User: The target is pyrimidine/purine nucleoside phosphorylase from Bacteroidota.

Target sequence: MSTTNNESPVAHNSYFDGTVQSLALATDKGKATVGVMKPGKYTFGTAAPEEMIVVAGELNVKLPGEDWAVYYAHQPFSIAANQSFDVSCDNDVAYICYYG

Starting minibinder: SSRLEMIRESYELLSIGLEGFREYLEKTGDPKVEENVRALEAFLEELREEIEEAEEEEGEEEEESS

Predicted complex (target, then binder):
């Protein structure tokens, strides 16, 4: 049997004209995405609860009802479903996001 | 159970992500994906340094055995 796994489309998402890009992964802890943000300001919305972990870089985050705060590498934050939050970064940021 | 385990897990997931972005770049030629590949390579180097520092803290007690 001569099938290749590369025939499937890459599970890739692109946001904000390509300045935020992510790949969907199945992990032992559930569905996740690994992504990179270019410098800029972004607004994200949630449909389900999410846990976001900065992996590299520093991310400024404004959660609903809170002031801007800096999250450094290996610092997670959570967002409830049906929320909106803002982020900004001066340098590239890598992140992991877990859903559910 | 340690900070080291958390950093290693992040390193593993980022490495998988880097491979995925490299495959996507090869298929599409998207220059913004190329920038992400370079950023991820730099980030993985930084994570590797953090892992080495954490391993030195734990490994300093083990060097006596060799």
């Amino acid at each position: 049997m001569s099938t290749t796994n590369n025939e499937s489309p890459v599970a890739h998402n692109s946001y904000f004209d390509g300045t935020v890009q992510s790949l969907a992964l199945a992990t032992d802890k559930g569905k996740a995405t690994v992504g990179v943000m270019k410098p800029g300001k972004y607004t994200f919305g949630t449909a389900a609860p999410e846990e976001m972990i900065v992996v590299a870089g520093e991310l400024n985050v404004k959660l609903p009802g809170e002031d801007w705060a800096v999250y450094y590498a290996h610092q997670p934050f959570s967002i409830a479903a049906n929320q909106s939050f803002d982020v900004s970064c001066d340098n590239d940021v890598a992140y992991i996001c877990y859903y559910g | 159970s340690s900070r080291l385990e958390m950093i290693r897990e992040s390193y593993e997931l980022l490495s998988i992500g880097l491979e995925g972005f490299r495959e996507y770049l090869e298929k599409t030629g998207d220059p913004k994906v190329e920038e992400n590949v370079r950023a991820l390579e730099a980030f993985l180097e930084e994570l590797r340094e953090e892992i080495e520092e954490a391993e030195e803290e734990e490994g300093e007690e083990e060097e006596e055995s060799s």

Reply: Structures and binding effects alike are computed, not measured, with a model scoring each interface.

User: The first round puts phenylalanine in place of Ile7, in the binder's first helix. Ile7 rests against the target's His74. What happens?

Reply: The variant is inferior by the score, so the starting design remains the reference, the best design so far. The variant cannot be placed on the target with confidence. Possibly the rigid ring fits beside His74 less easily than the smaller isoleucine.

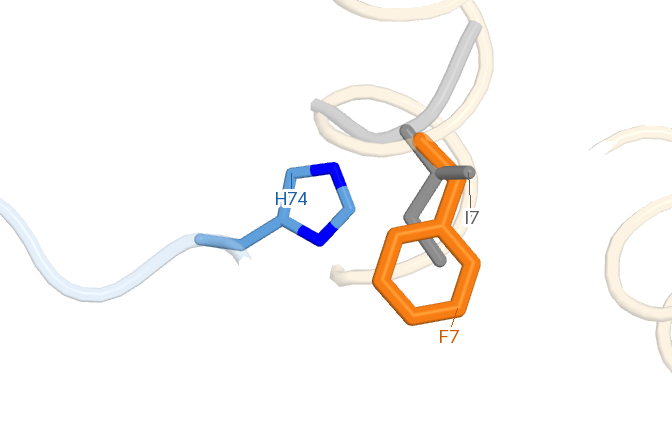
Phenylalanine in place of Ile7 near target His74, with the old side chain gray, the new one orange and target residues blue. In every panel, a dashed line is a polar contact in that particular model; a bond that most other predictions lack is treated as absent in the text.

User: What about serine in place of Phe43? This second-helix ring lies against the target's Ala56, Asp92, Val93 and Ala94.

Reply: The modelled interface deteriorates, and Phe43 stays. No reliable binding arrangement emerges. Serine is small and polar, so it probably leaves this largely nonpolar patch uncovered.

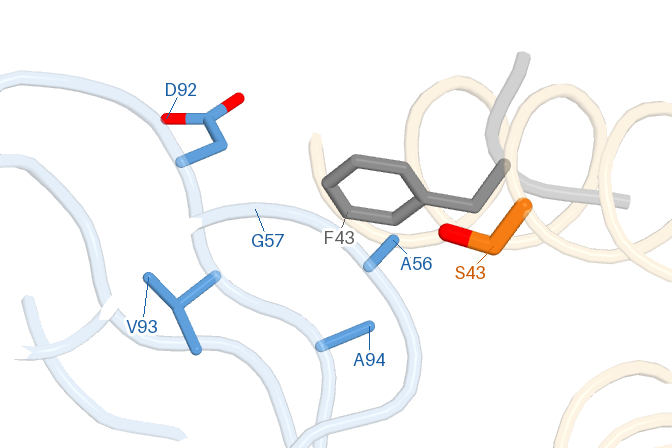
Serine in place of Phe43, with target Ala56, Gly57, Asp92, Val93 and Ala94.

User: Asp30, in a binder loop, only grazes the target's Gln21. How does leucine in its place fare?

Reply: It is probably inferior by the score and is not kept. The variant's position on the target is uncertain. Aspartate often stabilizes turns and the starts of helices, so any cost may lie in the binder's own shape.

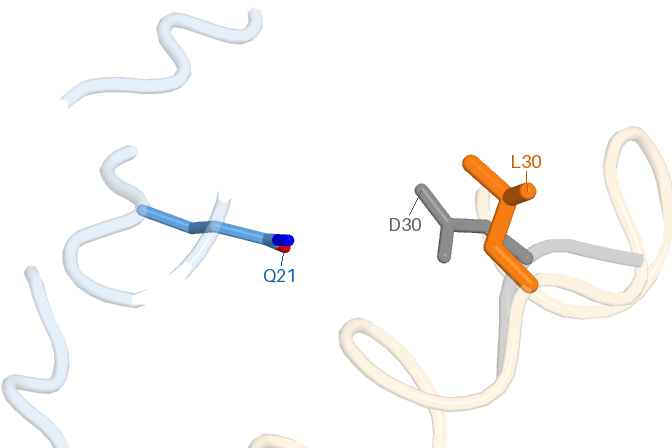
Leucine in place of Asp30 near target Gln21, with the variant overlaid on the earlier design's pose.

User: And isoleucine in place of Glu9, which reaches from the first helix to form a salt bridge with the target's Lys29?

Reply: With that swap the modelled interface deteriorates, so glutamate remains. The new contacts cannot be trusted, but isoleucine has no charge to offer lysine, and losing that pairing is a likely cause.

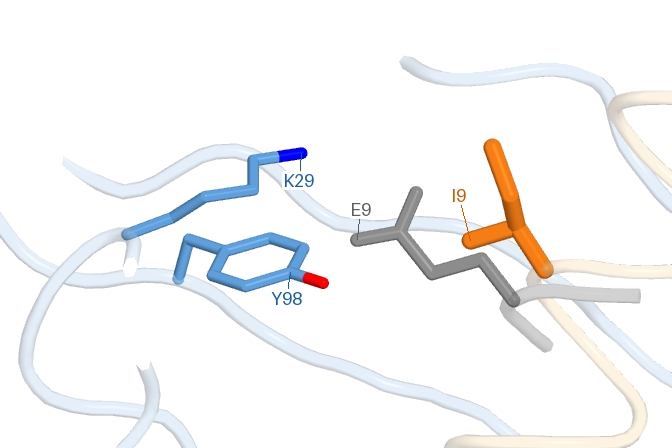
Isoleucine in place of Glu9, with target Lys29 and Tyr98.

User: Glu50, in the second helix, hydrogen-bonds to the target's His74. What does serine in its place do?

Reply: The result is inferior by the score, and the reference holds. The prediction settles on no dependable placement. Serine can form hydrogen bonds too, but is presumably too short to reach the histidine.

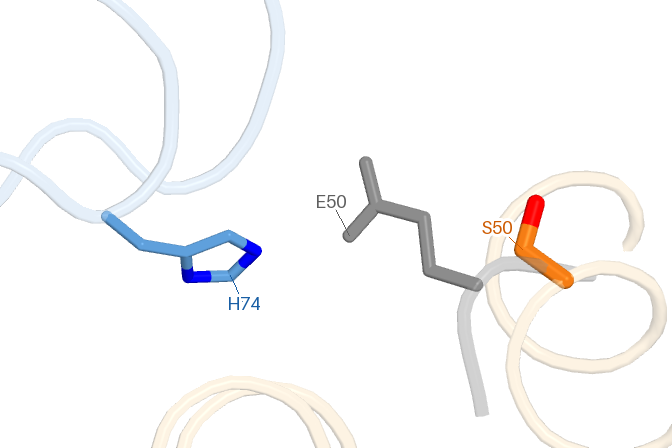
Serine in place of Glu50, with target His74.

User: How about tyrosine in place of Phe43, the binder's ring on the target patch around Ala56 and Ala94?

Reply: The modelled interface deteriorates, and phenylalanine is retained. The variant has no well-defined position on the target. Tyrosine adds only a hydroxyl, which suggests that the site lacks either room or a hydrogen-bonding partner for it.

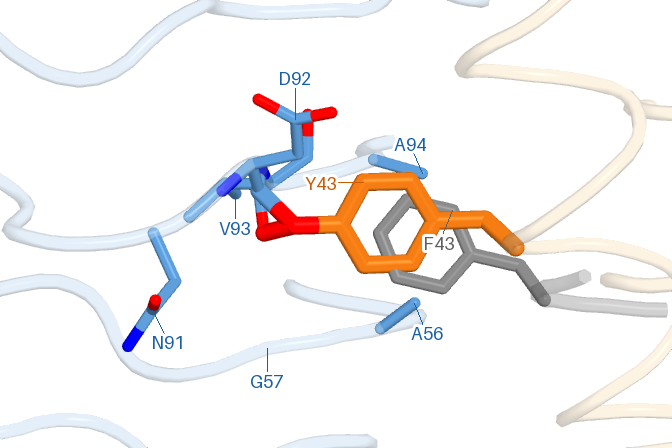
Tyrosine in place of Phe43, with target Ala56, Gly57 and Asn91 through Ala94.

User: This round puts arginine in place of Ala42, a second-helix residue with no consistent target contact. What follows?

Reply: The modelled interface improves greatly, and this becomes the reference. Arg42 only brushes the target's Asp92, while the binder's Arg3 now meets the target's His74. Attraction between arginine and aspartate may help, but these modest contacts do not explain so large a gain.

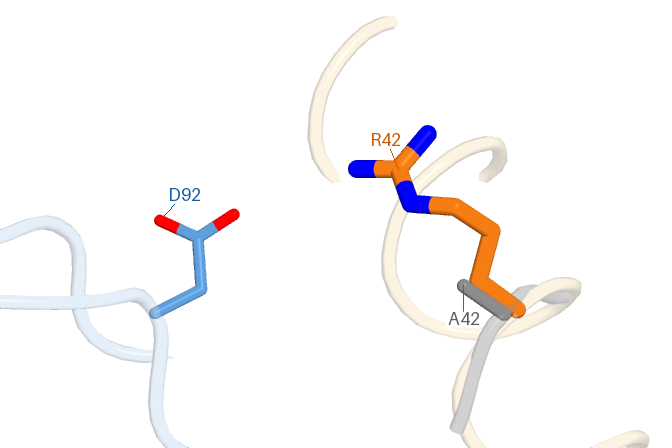
Arginine in place of Ala42, with target Asp92.

User: What about arginine in place of Glu19, a first-helix residue with no consistent target contact?

Reply: It is far inferior by the score, and Glu19 stays. Arg19 makes no lasting contact either. Elsewhere, the binder's Arg42 gains a salt bridge with target Asp92, but its Arg3 leaves target His74 and its Glu35 loses a salt bridge with target Lys38. The charge reversal may act indirectly, though the cause is unclear.

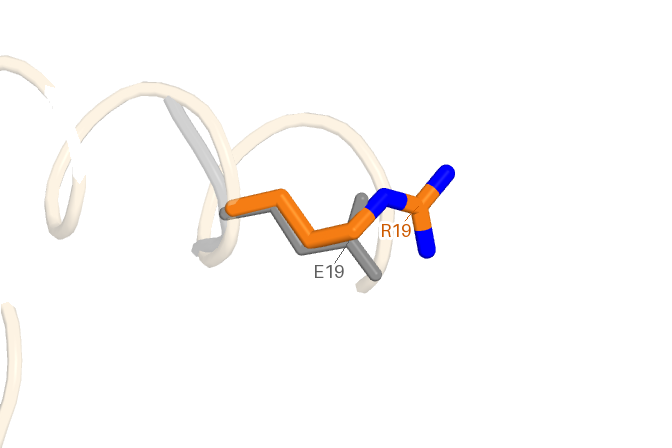
Arginine in place of Glu19, with no target residue near enough to draw.

User: And lysine in place of Phe43, which in this reference touches the target's Ala56, Asp92 and Ala94?

Reply: The modelled interface deteriorates sharply, so the swap is dropped. No trustworthy arrangement is predicted. Lysine could in principle pair with Asp92, but its result, alongside those of serine and tyrosine, suggests that the patch prefers a wholly nonpolar side chain.

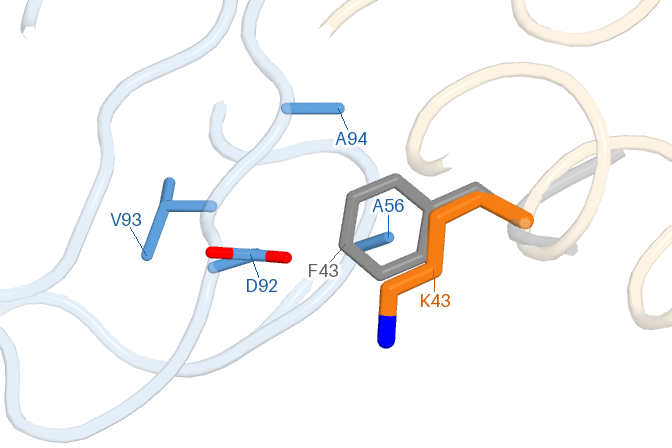
Lysine in place of Phe43, with target Ala56, Asp92, Val93 and Ala94.

User: Ser10, in the first helix, sits against the target's Val55. What happens with glutamine in its place?

Reply: The variant is superior by the score, and Gln10 joins Arg42 in the reference. Glutamine keeps the Val55 contact, reaches the target's Ile96 and hydrogen-bonds to its His74. The binder's Glu50 also settles against that histidine as its Arg3 loses contact. The longer side chain probably helps by covering nonpolar surface while bringing its amide to a polar partner.

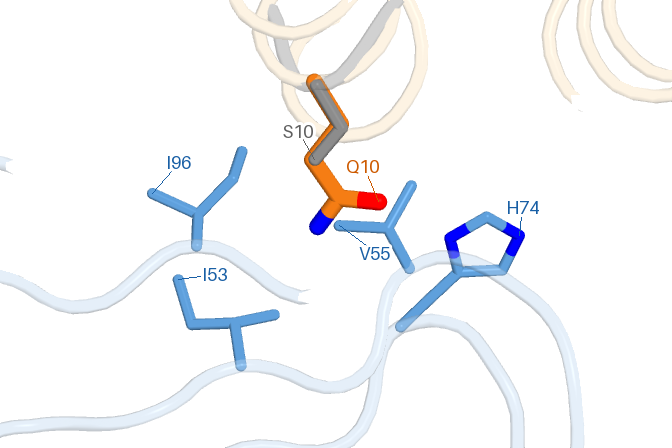
Glutamine in place of Ser10, with target Ile53, Val55, His74 and Ile96.

User: What about phenylalanine in place of Gln10, which touches the target's Val55 and Ile96 and hydrogen-bonds to His74?

Reply: By the score it is far inferior, so Gln10 is kept. The ring contacts the target's Ile53, Val55, His74 and Ile96, and the binder's Glu9 gains a hydrogen bond to target Tyr98. However, position 10 no longer hydrogen-bonds to His74. That loss, or crowding by the ring, may outweigh the broader contact.

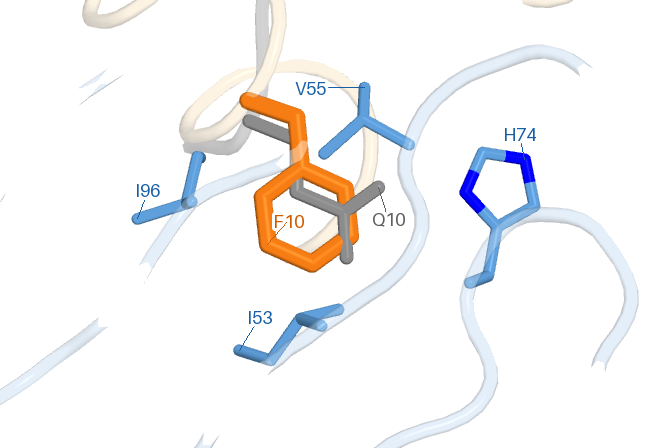
Phenylalanine in place of Gln10, with target Ile53, Val55, His74 and Ile96.

User: Asn36, in the second helix, lies against the target's Gln21 and Val36 and hydrogen-bonds to the former. How does threonine in its place fare?

Reply: The modelled interface improves, and Thr36 is carried forward with Gln10 and Arg42. It touches both target residues without the hydrogen bond. A compact, less polar side chain may suit the surface beside Val36 better than an amide does.

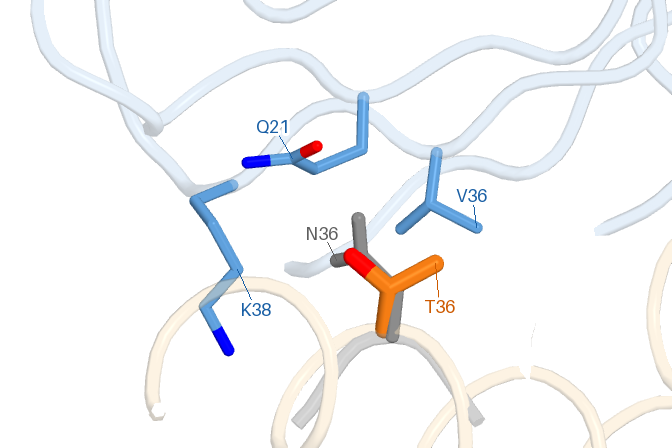
Threonine in place of Asn36, with target Gln21, Val36 and Lys38.

User: And proline in place of Thr36, against those same target residues, Gln21 and Val36?

Reply: The two are about level by the score, so threonine stays. Proline preserves both contacts. The binder's Lys32 leaves target Gly18, gaining a salt bridge with target Asp17 and a backbone hydrogen bond to Gln21. This fits the idea that compact packing matters at position 36, and proline may be tolerated because it sits early in the helix.

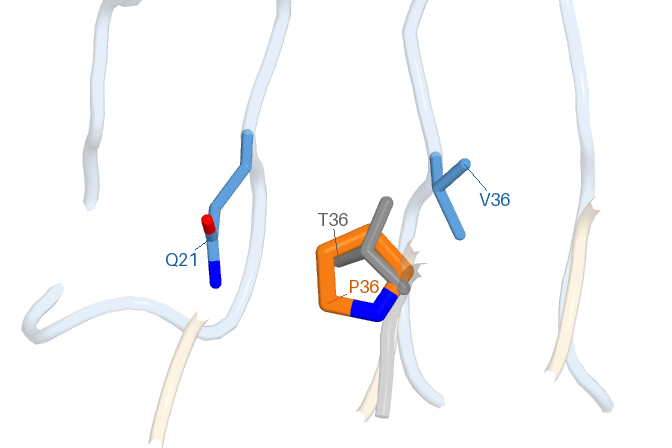
Proline in place of Thr36, with target Gln21 and Val36.

User: Gly20, in the first helix, makes only glancing contact with the target's Leu23. What does tryptophan in its place do?

Reply: The modelled interface rates about the same, and Gly20 remains. Tryptophan spreads over the target's Ser8, Pro9, Val10 and Leu23, and the binder's Glu35 meets target Lys38. Meanwhile the binder's Ile16 loses contact with target Leu25, so the gains and the loss may cancel.

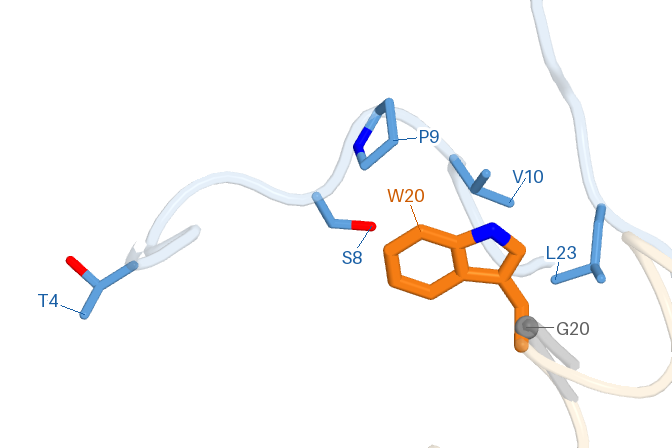
Tryptophan in place of Gly20, with target Thr4, Ser8, Pro9, Val10 and Leu23.

User: How about arginine in place of Lys32, a second-helix residue resting on the target's Gly18?

Reply: The score hardly moves, and the reference is unchanged. Arginine keeps that contact and adds a hydrogen bond to the backbone of target Asp17. Either long, positive side chain seems to suit this loop, perhaps because the extra bond merely replaces one to water.

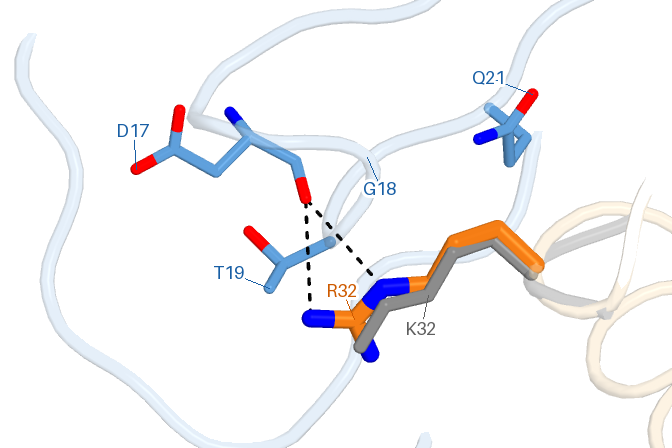
Arginine in place of Lys32, with target Asp17, Gly18, Thr19 and Gln21.

User: The binder's Arg42 now forms a salt bridge with the target's Asp92. What happens with alanine in its place?

Reply: The variant is comparable by the score, so Arg42 stays. Alanine has no consistent target contact, yet losing the bridge makes little difference, despite arginine's large earlier benefit. Perhaps Gln10 and Thr36 now hold the binder in position well enough without it.

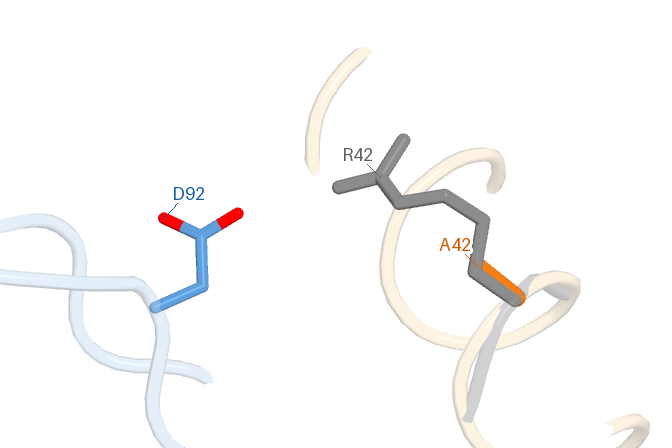
Alanine in place of Arg42, with target Asp92.

User: What about aspartate in place of Glu23, a first-helix residue with no lasting target contact?

Reply: The modelled interface is essentially unchanged, and Glu23 is retained. Aspartate finds no regular partner either. Shortening a side chain that keeps its charge and does not engage the target probably matters little.

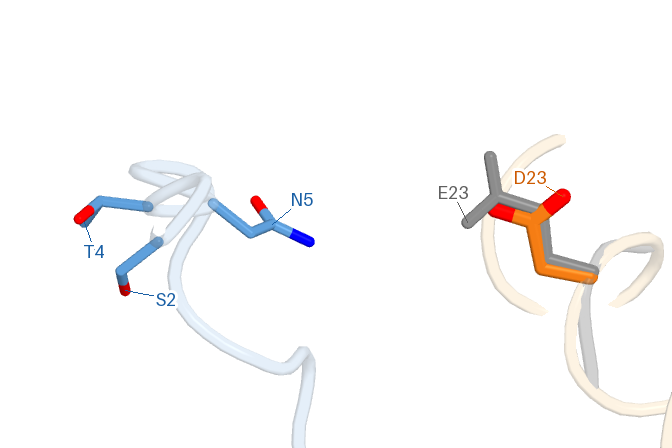
Aspartate in place of Glu23, with target Ser2, Thr4 and Asn5.

User: And arginine in place of Glu19 on the current reference? The glutamate still has no stable target contact.

Reply: It comes out about even by the score and is not adopted. Arg19 again makes no lasting contact. The same swap was far inferior before Gln10 and Thr36 were present, which suggests that the interface now tolerates peripheral changes better.

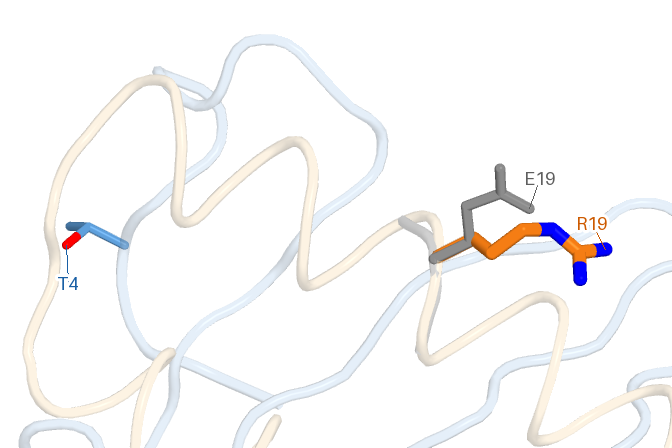
Arginine in place of Glu19, with target Thr4.

User: Which design is best overall?

Reply: It is the reference with glutamine in place of Ser10, threonine in place of Asn36 and arginine in place of Ala42. It is far superior to the start by the score, and its interface is predicted with confidence.

Final sequence: SSRLEMIREQYELLSIGLEGFREYLEKTGDPKVEETVRALERFLEELREEIEEAEEEEGEEEEESS

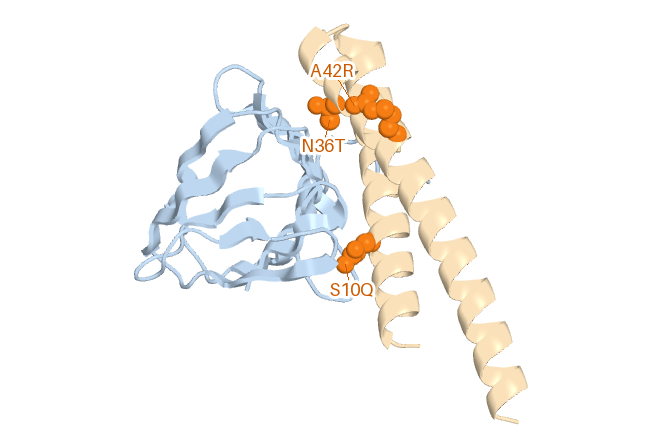
The whole final complex, with the target pale blue, the binder pale orange and the side chains that differ from the start as orange spheres.

User: What does this target want from a binder?

Reply: The predictions favor two helices laying nonpolar side chains across the target's strands. At binder position 43, phenylalanine is preferred to serine, tyrosine or lysine for the patch around target Ala56 and Ala94. The binder's Leu13, Leu14, Leu40 and Leu47 together cover the target's Val34, Val36, Val55 and Ile96, while its Ile16, Phe21 and Tyr24 cover the region of target His12, Leu23 and Leu25, though no swap tests these positions.

Around that core, the predictions favor polar side chains long enough to reach a partner: the binder's Glu9 for target Lys29, and its Gln10 and Glu50 for target His74. Binder position 36 does best with a compact residue such as threonine. Arginine at 42, near target Asp92, helps the starting design but is dispensable later.

They disfavor phenylalanine at binder positions 7 and 10, isoleucine at 9, serine at 50 and probably leucine in the loop at 30. Extra contacts alone do not ensure stronger predicted binding, and a swap's effect can depend on the rest of the design.